# Design review: a minibinder against an IS200-like transposase domain

The target was a transposase IS200-like domain-containing protein from Ignavibacteriota, and the binder was a 65-residue minibinder.

Target sequence: MKFSKGGLFHLYNKGNNRQNIFFNHENYLYFLRKIRKYIYPNCDLLSYCLLPSQFNLMIYANNQTVSLDKKGRNLLSEGVKLLLSSYAKAINVQEKRTGSLFTQNTHCKAINKSVNQAFICFKYIHQLPVILGLVDNIEDWNYSSFRDYYGIRKGTLCNKNFAVKIFNLTEDSFYLKSKEIMTKSEIKSIL

Starting binder: MPRNAPEFREKFRELERTTDDEEQIELAIDTVRLGLLARQSGDPDFNRYVRRRMRRVRRVYRRLL

This is the structural model for those sequences.
């Protein structure tokens, strides 16, 4: 994966053959702990959504995001590799499976055309559980960052103050803007 | 009567008739958003109608993911 400092990126992957990657509540929590260990030190996370067969992260590329280790490997890229390999190992033991859990390459898409396009991506990630029919309201999905922004959870994975600043979010408008049904054109713009 | 009910029904029928993969996915994007708009109406009978059909629409939508 390649990052430019100051860029916004959508990172996502899914289970091979669209199989589930999360099987119970503890799997989601374990993955979130892996995000804190391997992703959090290497970027500013703006939003996330963990779904039964995929995960989605939106990140801001800071100094760590463009840094290399002693072997010349990108710190965030190595973090993602370590997160996915260690998580997949645990799931293979738990589910008595072999082979790759995730698709071979984690997607990394630059979302840099405008602040508006970036905000569409930000809220799309929070809306995915409703779009996919997992829950009726975005605040009802336990495994997205929306509950941290809405104030019903006190998670610290996301740099909330930074996201509020760059997207000009206010308490009065945040919930309504987050729930706005996107147009076909808006959805296509971030795919 | 929800404003988006006829539009959802029409798009869903179009999705059912379409055999081209790319066109099906385009229709699924539109049909999903129309189903979500229709659900906001609060009509239980229409919401049940939409909910049943959304299962198929979402199956097509998941091919984007």
């Amino acid at each position: 994966m390649k990052f430019s400092k100051g860029g916004l990126f959508h990172l996502y992957n899914k289970g091979n053959n669209r199989q589930n990657i999360f099987f119970n509540h503890e799997n989601y929590l374990y993955f979130l702990r892996k995000i804190r260990k391997y992703i959090y030190p290497n970027c500013d996370l703006l939003s996330y959504c963990l779904l039964p067969s995929q995960f989605n992260l939106m990140i801001y590329a800071n100094n760590q995001t463009v840094s290399l280790d002693k072997k010349g490997r990108n710190l965030l890229s190595e973090g993602v590799k370590l997160l996915l390999s260690s998580y997949a190992k645990a799931i293979n033991v738990q589910e008595k499976r072999t082979g790759s859990l995730f698709t071979q390459n984690t997607h990394c898409k630059a979302i840099n055309k405008s602040v508006n396009q970036a905000f569409i991506c930000f809220k799309y990630i929070h809306q995915l559980p409703v779009i996919l029919g997992l829950v009726d309201n975005i605040e009802d999905w336990n495994y997205s960052s929306f509950r941290d922004y809405y104030g019903i959870r006190k998670g610290t994975l996301c740099n909330k103050n930074f996201a509020v600043k760059i997207f000009n979010l206010t308490e009065d408008s945040f919930y309504l803007k987050s729930k706005e049904i996107m147009t076909k054109s808006e959805i296509k713009s971030i795919l | 009567m929800p404003r988006n009910a006829p539009e959802f029904r029409e798009k869903f029928r179009e999705l059912e008739r379409t055999t081209d993969d790319e066109e099906q996915i385009e229709l699924a994007i539109d049909t999903v958003r129309l189903g979500l708009l229709a659900r906001q109406s609060g009509d239980p009978d229409f919401n049940r109608y939409v909910r049943r059909r959304m299962r198929r629409v979402r199956r097509v939508y998941r091919r984007l993911l």

The binder met the target with two helices. Helix 2 lay along target residues Ile181 to Lys188 and reached Ile131 and Asp136. Helix 3 and the C-terminal residue covered the target's Val130 to Gly133, along with Lys14, Arg18, Gln54, Tyr124 and Leu191.

All structures and effects on binding described here were computed, and none was measured. Each variant was built from, and compared with, the best design so far, called the incumbent. Mutations always refer to the binder.

## Leu37→Lys

The Leu37→Lys variant gave a loss in predicted affinity. In helix 2, leucine had packed against the target's Ile181, and lysine did too, while binder Arg33 picked up a contact with target Ile187. These contacts did not explain the loss. The starting design remained the incumbent.

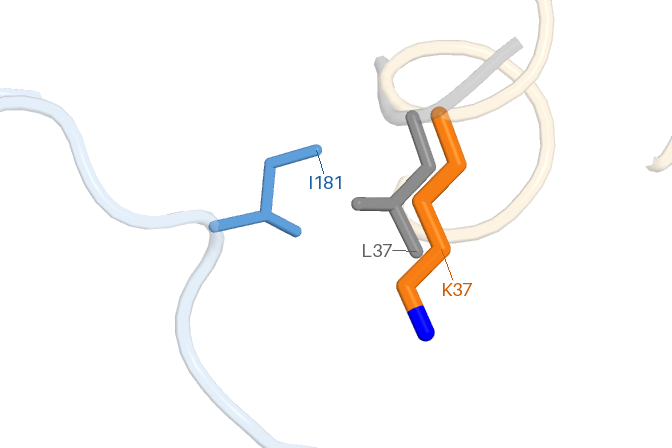
Leu37→Lys beside target Ile181, with the old side chain gray, the new one orange and target residues blue. Each close-up shows one of several predicted models, with close polar atoms joined by dashes; only those that persist from model to model count as bonds in the text.

## Arg58→Phe and Arg63→Asp

The thing to know about Arg58→Phe with Arg63→Asp is that the pair greatly weakened the predicted interaction. Arg58, in helix 3, had hydrogen-bonded to the backbone of target Val130 and Ile131 and rested against Leu132 and Gly133. Arg63 had only grazed target Arg18. The variant could not be placed reliably and was dropped. A phenyl ring cannot supply arginine's hydrogen bonds, a plausible cause, though the mutations were not separated.

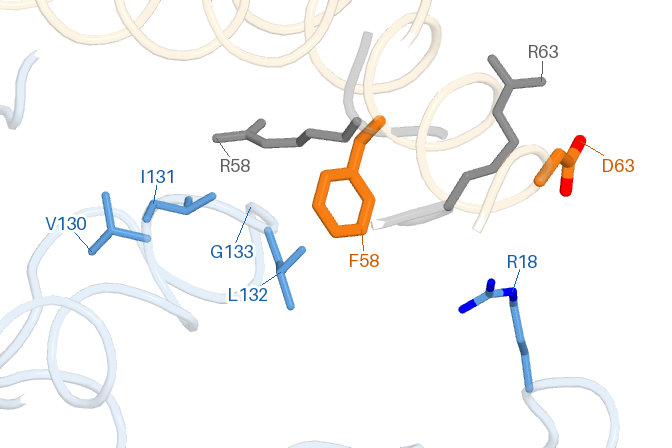
Arg58→Phe and Arg63→Asp, laid onto the earlier design's pose, with target Arg18 and Val130 to Gly133.

## Arg58→Gln and Tyr61→Gln

With Arg58→Gln and Tyr61→Gln, the modelled association seemed to deteriorate sharply. Tyr61, also in helix 3, had hydrogen-bonded to target Tyr124 and packed against Ile131. Glutamine can donate hydrogen bonds, but lacks arginine's reach and charge and tyrosine's aromatic surface. Either mutation could have cost the variant a dependable binding pose, and neither was kept.

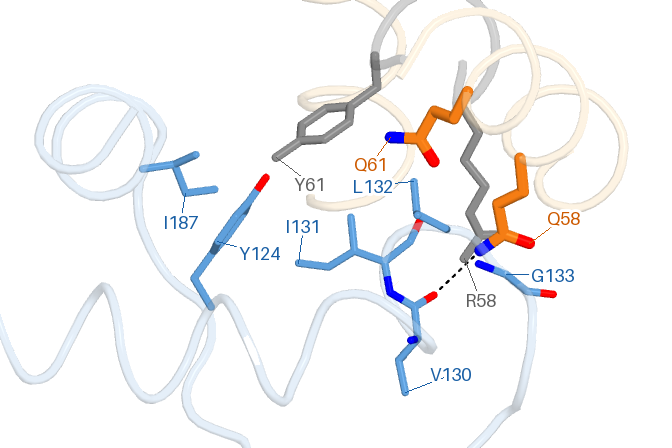
Arg58→Gln and Tyr61→Gln with target Tyr124, Val130 to Gly133 and Ile187.

## Arg58→Glu and Leu64→Met

Combining Arg58→Glu with Leu64→Met brought a large loss in predicted affinity. Leu64, at the end of helix 3, had packed against target Leu191. Methionine preserved the nonpolar character there, whereas glutamate cannot donate hydrogen bonds to backbone carbonyls. That made position 58 the likelier culprit, although no trustworthy pose was available to check. The incumbent stood.

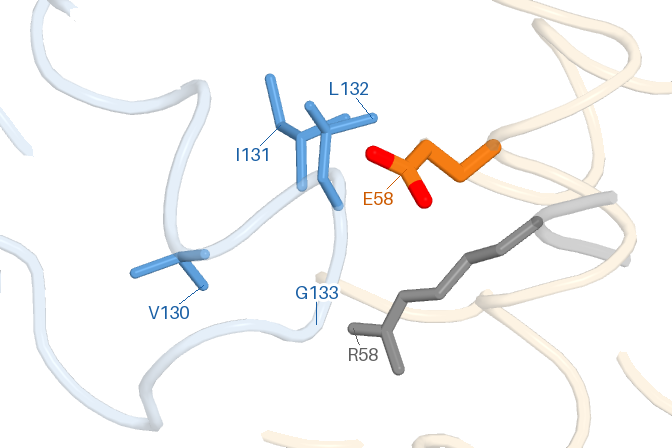
Arg58→Glu beside target Val130 to Gly133.

## Ile29→Gln and Arg63→Gln

Ile29→Gln with Arg63→Gln was predicted to weaken the interaction severely. Ile29, in helix 2, had sat against the target's Lys184 and Ile187, and a polar amide would probably suit that spot poorly. However, Arg63 was replaced too, so its light contact with target Arg18 could not be dismissed. The variant's placement was uncertain, and it was discarded.

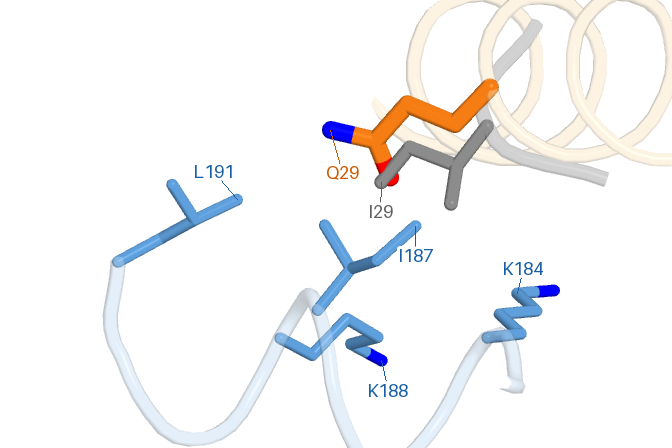
Ile29→Gln, laid onto the earlier design's pose, with target Lys184, Ile187, Lys188 and Leu191.

## Arg33→Ile and Gln40→Ala

With Arg33→Ile and Gln40→Ala, the computed association seemed to improve. Arg33 had packed against target Ile181 and Thr183, while isoleucine settled against Thr183, Lys184 and Ile187. Further along helix 2, Gln40 had brushed Ile181, and alanine made no lasting contact. Nonpolar packing and the removal of a positive charge near Lys184 may have helped, but neither mutation was tested alone. This variant became the incumbent.

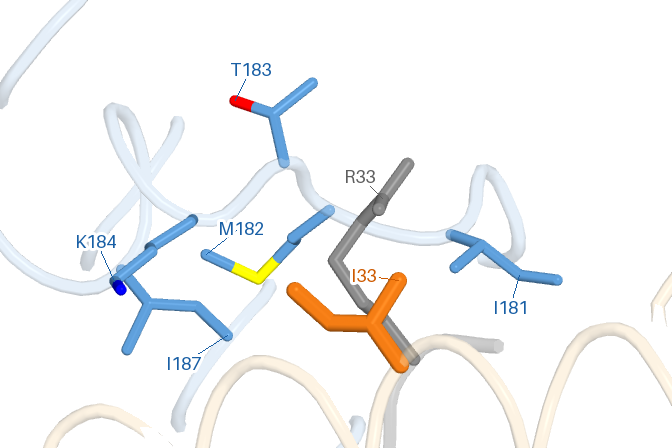
Arg33→Ile with target Ile181 to Lys184 and Ile187.

## Arg58→Phe and Leu65→Gln

The variant carrying Arg58→Phe and Leu65→Gln showed a steep fall in predicted affinity. It removed Arg58's hydrogen bonds to the target backbone and put a polar group where the terminal Leu65 had packed against target Gln54 and Leu132. No convincing pose emerged, and it was set aside. The pattern pointed to Arg58, although that residue was never mutated alone.

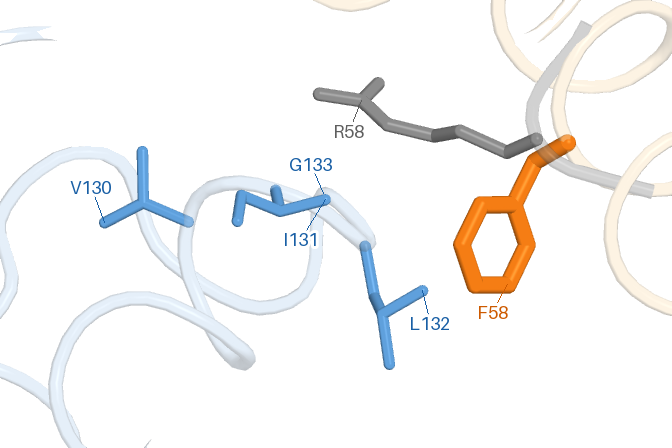
Arg58→Phe, laid onto the earlier design's pose, with target Val130 to Gly133.

## Ile33→Val

The thing to know about Ile33→Val is that it weakened the predicted interaction. Isoleucine had packed against target Thr183, Lys184 and Ile187, whereas valine only skimmed those residues, Ile181 and Met182. Being one carbon smaller, it probably left the space underfilled. Ile33 was retained.

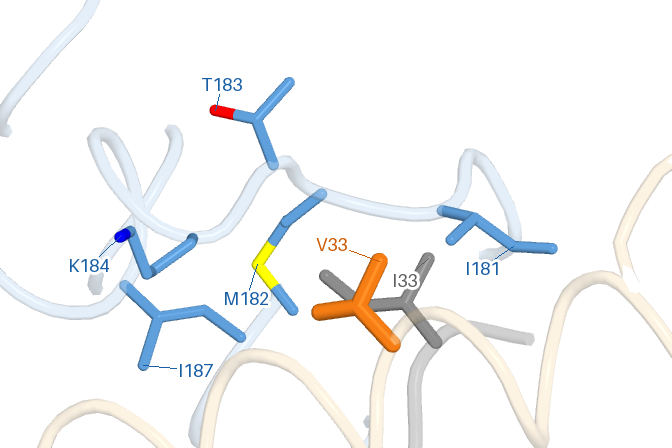
Ile33→Val with target Ile181 to Lys184 and Ile187.

## Leu65→Met

With Leu65→Met, the modelled association seemed to hold. Methionine kept the contact with target Gln54, exchanged Leu132 for Tyr12 and made a backbone hydrogen bond to Lys14. The gains and losses may have balanced, and the incumbent kept Leu65.

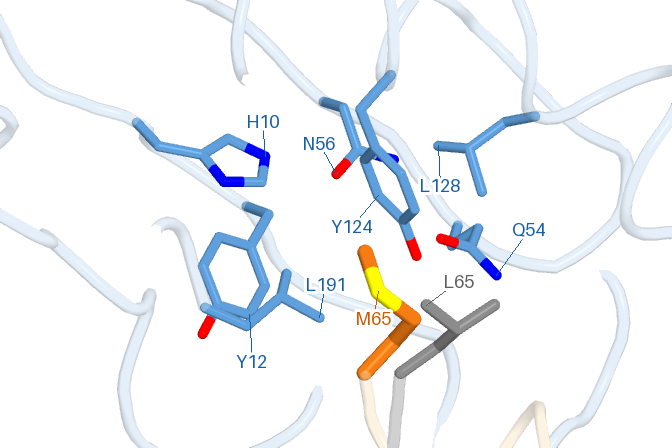
Leu65→Met with target His10, Tyr12, Gln54, Asn56, Tyr124, Leu128 and Leu191.

## Ser41→Ala

The Ser41→Ala variant suffered a large loss in predicted affinity. Ser41, in helix 2, had made no persistent contact with the target, yet the variant could not be positioned with confidence. The contacts offered no explanation, though the hydroxyl might have supported the binder's own fold. Ser41 stayed.

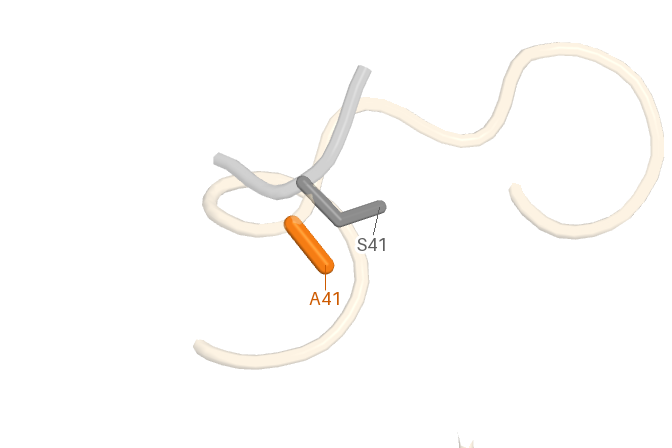
Ser41→Ala, with no target residue close enough to be drawn.

## Leu37→Lys

Leu37→Lys, now made alongside Ile33 and Ala40, strengthened the predicted interaction. Lysine again packed against target Ile181, as leucine had, so the contacts did not explain the reversal. One possibility was that lysine fitted better once the positive Arg33, a helical turn away, had gone. This variant became the incumbent.

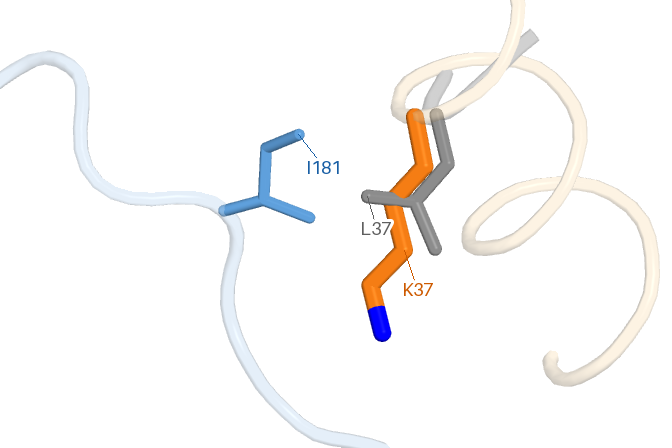
Leu37→Lys beside target Ile181.

## Val32→Ile

With Val32→Ile, the computed association seemed unchanged. Both side chains made only glancing contact with target Ile131 from helix 2. Elsewhere, binder Glu26 gained packing with target Lys188, Ile29 with Ile187, and Arg39 a hydrogen bond to the Asp136 backbone. These brought no net benefit, and Val32 was kept.

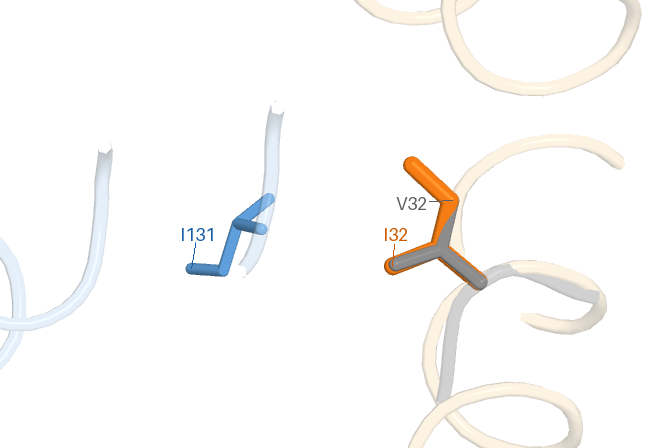
Val32→Ile beside target Ile131.

## Glu26→Asp and Arg39→Lys

The variant with Glu26→Asp and Arg39→Lys gave a gain in predicted affinity. In helix 2, Asp26 kept the salt bridges to target Lys184 and Lys188 but gave up glutamate's packing and backbone hydrogen bond with Lys184. Lys39, like arginine, packed against target Asp136 and formed a salt bridge with it. Charge pairing was preserved, but no new contact accounted for the gain, and neither mutation could be credited alone. Both entered the incumbent.

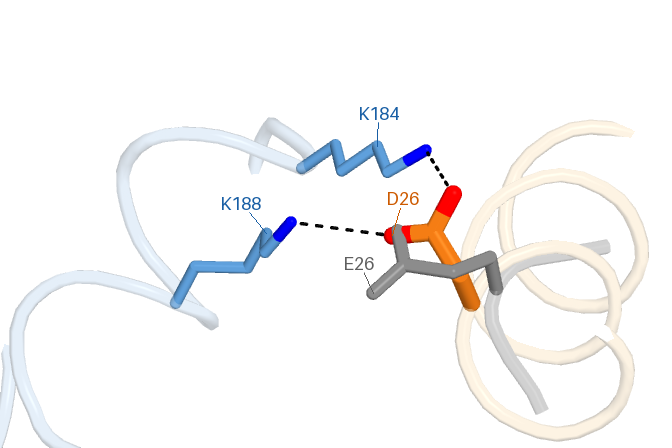
Glu26→Asp with target Lys184 and Lys188.

## Tyr61→Phe and Leu65→Met

The thing to know about Tyr61→Phe with Leu65→Met is that the pair markedly weakened the predicted interaction. Phenylalanine kept the packing against target Ile131 and Leu132 and added Ile187 and Leu191, but lost the hydrogen bond to Tyr124. Met65 stayed against target Leu128 and Leu132 but lost Gln54 and the backbone hydrogen bond to Lys14. Binder Arg63 also lost its backbone hydrogen bond to target Arg18. Extra nonpolar contact apparently could not replace these polar anchors. The variant was dropped.

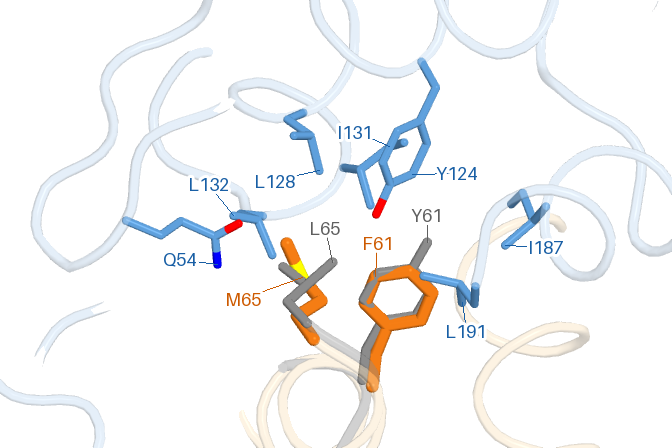
Tyr61→Phe and Leu65→Met with target Gln54, Tyr124, Leu128, Ile131, Leu132, Ile187 and Leu191.

## Asp21→Pro and Leu65→Met

With Asp21→Pro and Leu65→Met, the modelled association seemed to deteriorate. Position 21, in helix 2, made no sustained target contact with either side chain. Met65 packed against target Leu191, giving up leucine's contacts with Lys14, Gln54, Leu128 and Leu132. Methionine had been neutral earlier, so either its shift in this background or proline's effect on the helix could have been responsible. The incumbent was unchanged.

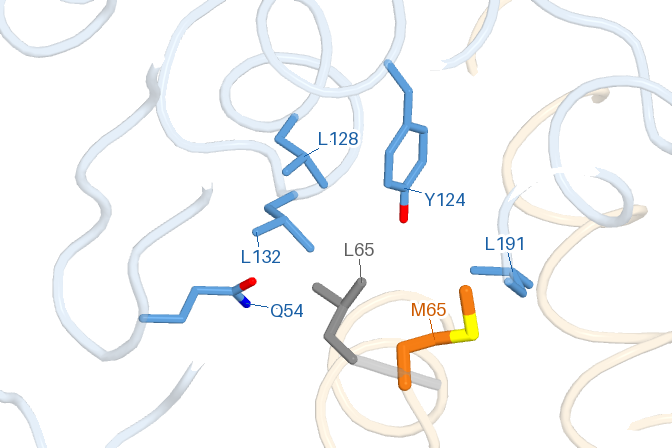
Leu65→Met with target Gln54, Tyr124, Leu128, Leu132 and Leu191.

## The final design

The best design carried Glu26→Asp, Arg33→Ile, Leu37→Lys, Arg39→Lys and Gln40→Ala, all in helix 2. Its interface was modelled with confidence, and its predicted binding was far better than that of the start.

Final binder: MPRNAPEFREKFRELERTTDDEEQIDLAIDTVILGLKAKASGDPDFNRYVRRRMRRVRRVYRRLL

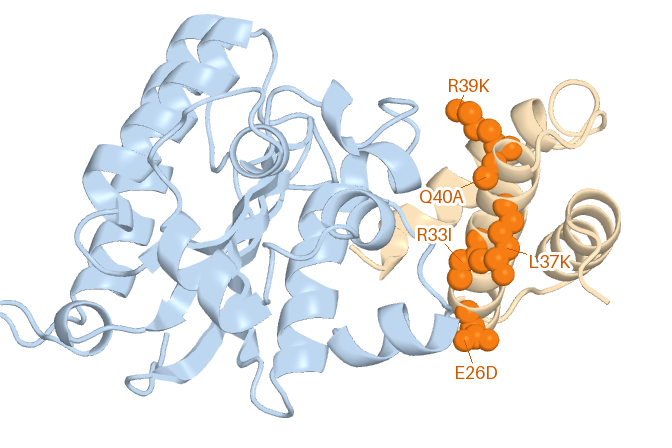
The final complex, with the target pale blue, the binder pale orange and the side chains that differ from the start as orange spheres.

## What this target wants from a binder

Along helix 2, the predictions favored matched charges around a nonpolar center. Binder Asp26 and Asp30 paired with the target's Lys184, Asp26 also with Lys188, and Lys39 with Asp136. Between them, Ile29 and Ile33 packed against target Lys184 and Ile187, and Leu36 against Ile131 and Ile181. Position 33 preferred isoleucine to valine, and Lys37 helped only once Ile33 and Ala40 were present.

Along helix 3, the predictions favored keeping the original hydrogen bonds: binder Arg58 to the target's Val130 and Ile131 backbone, Tyr61 to Tyr124, Arg62 to the Leu132 backbone, and the Leu65 backbone to Lys14. Methionine at position 65 was neutral at best, and its contacts varied from one variant to the next.

The predictions argued against replacing Arg58 or Tyr61, or making position 29 or 65 polar, although that evidence came from paired mutations. They also argued against Ser41→Ala, a reminder that a residue away from the target may still matter.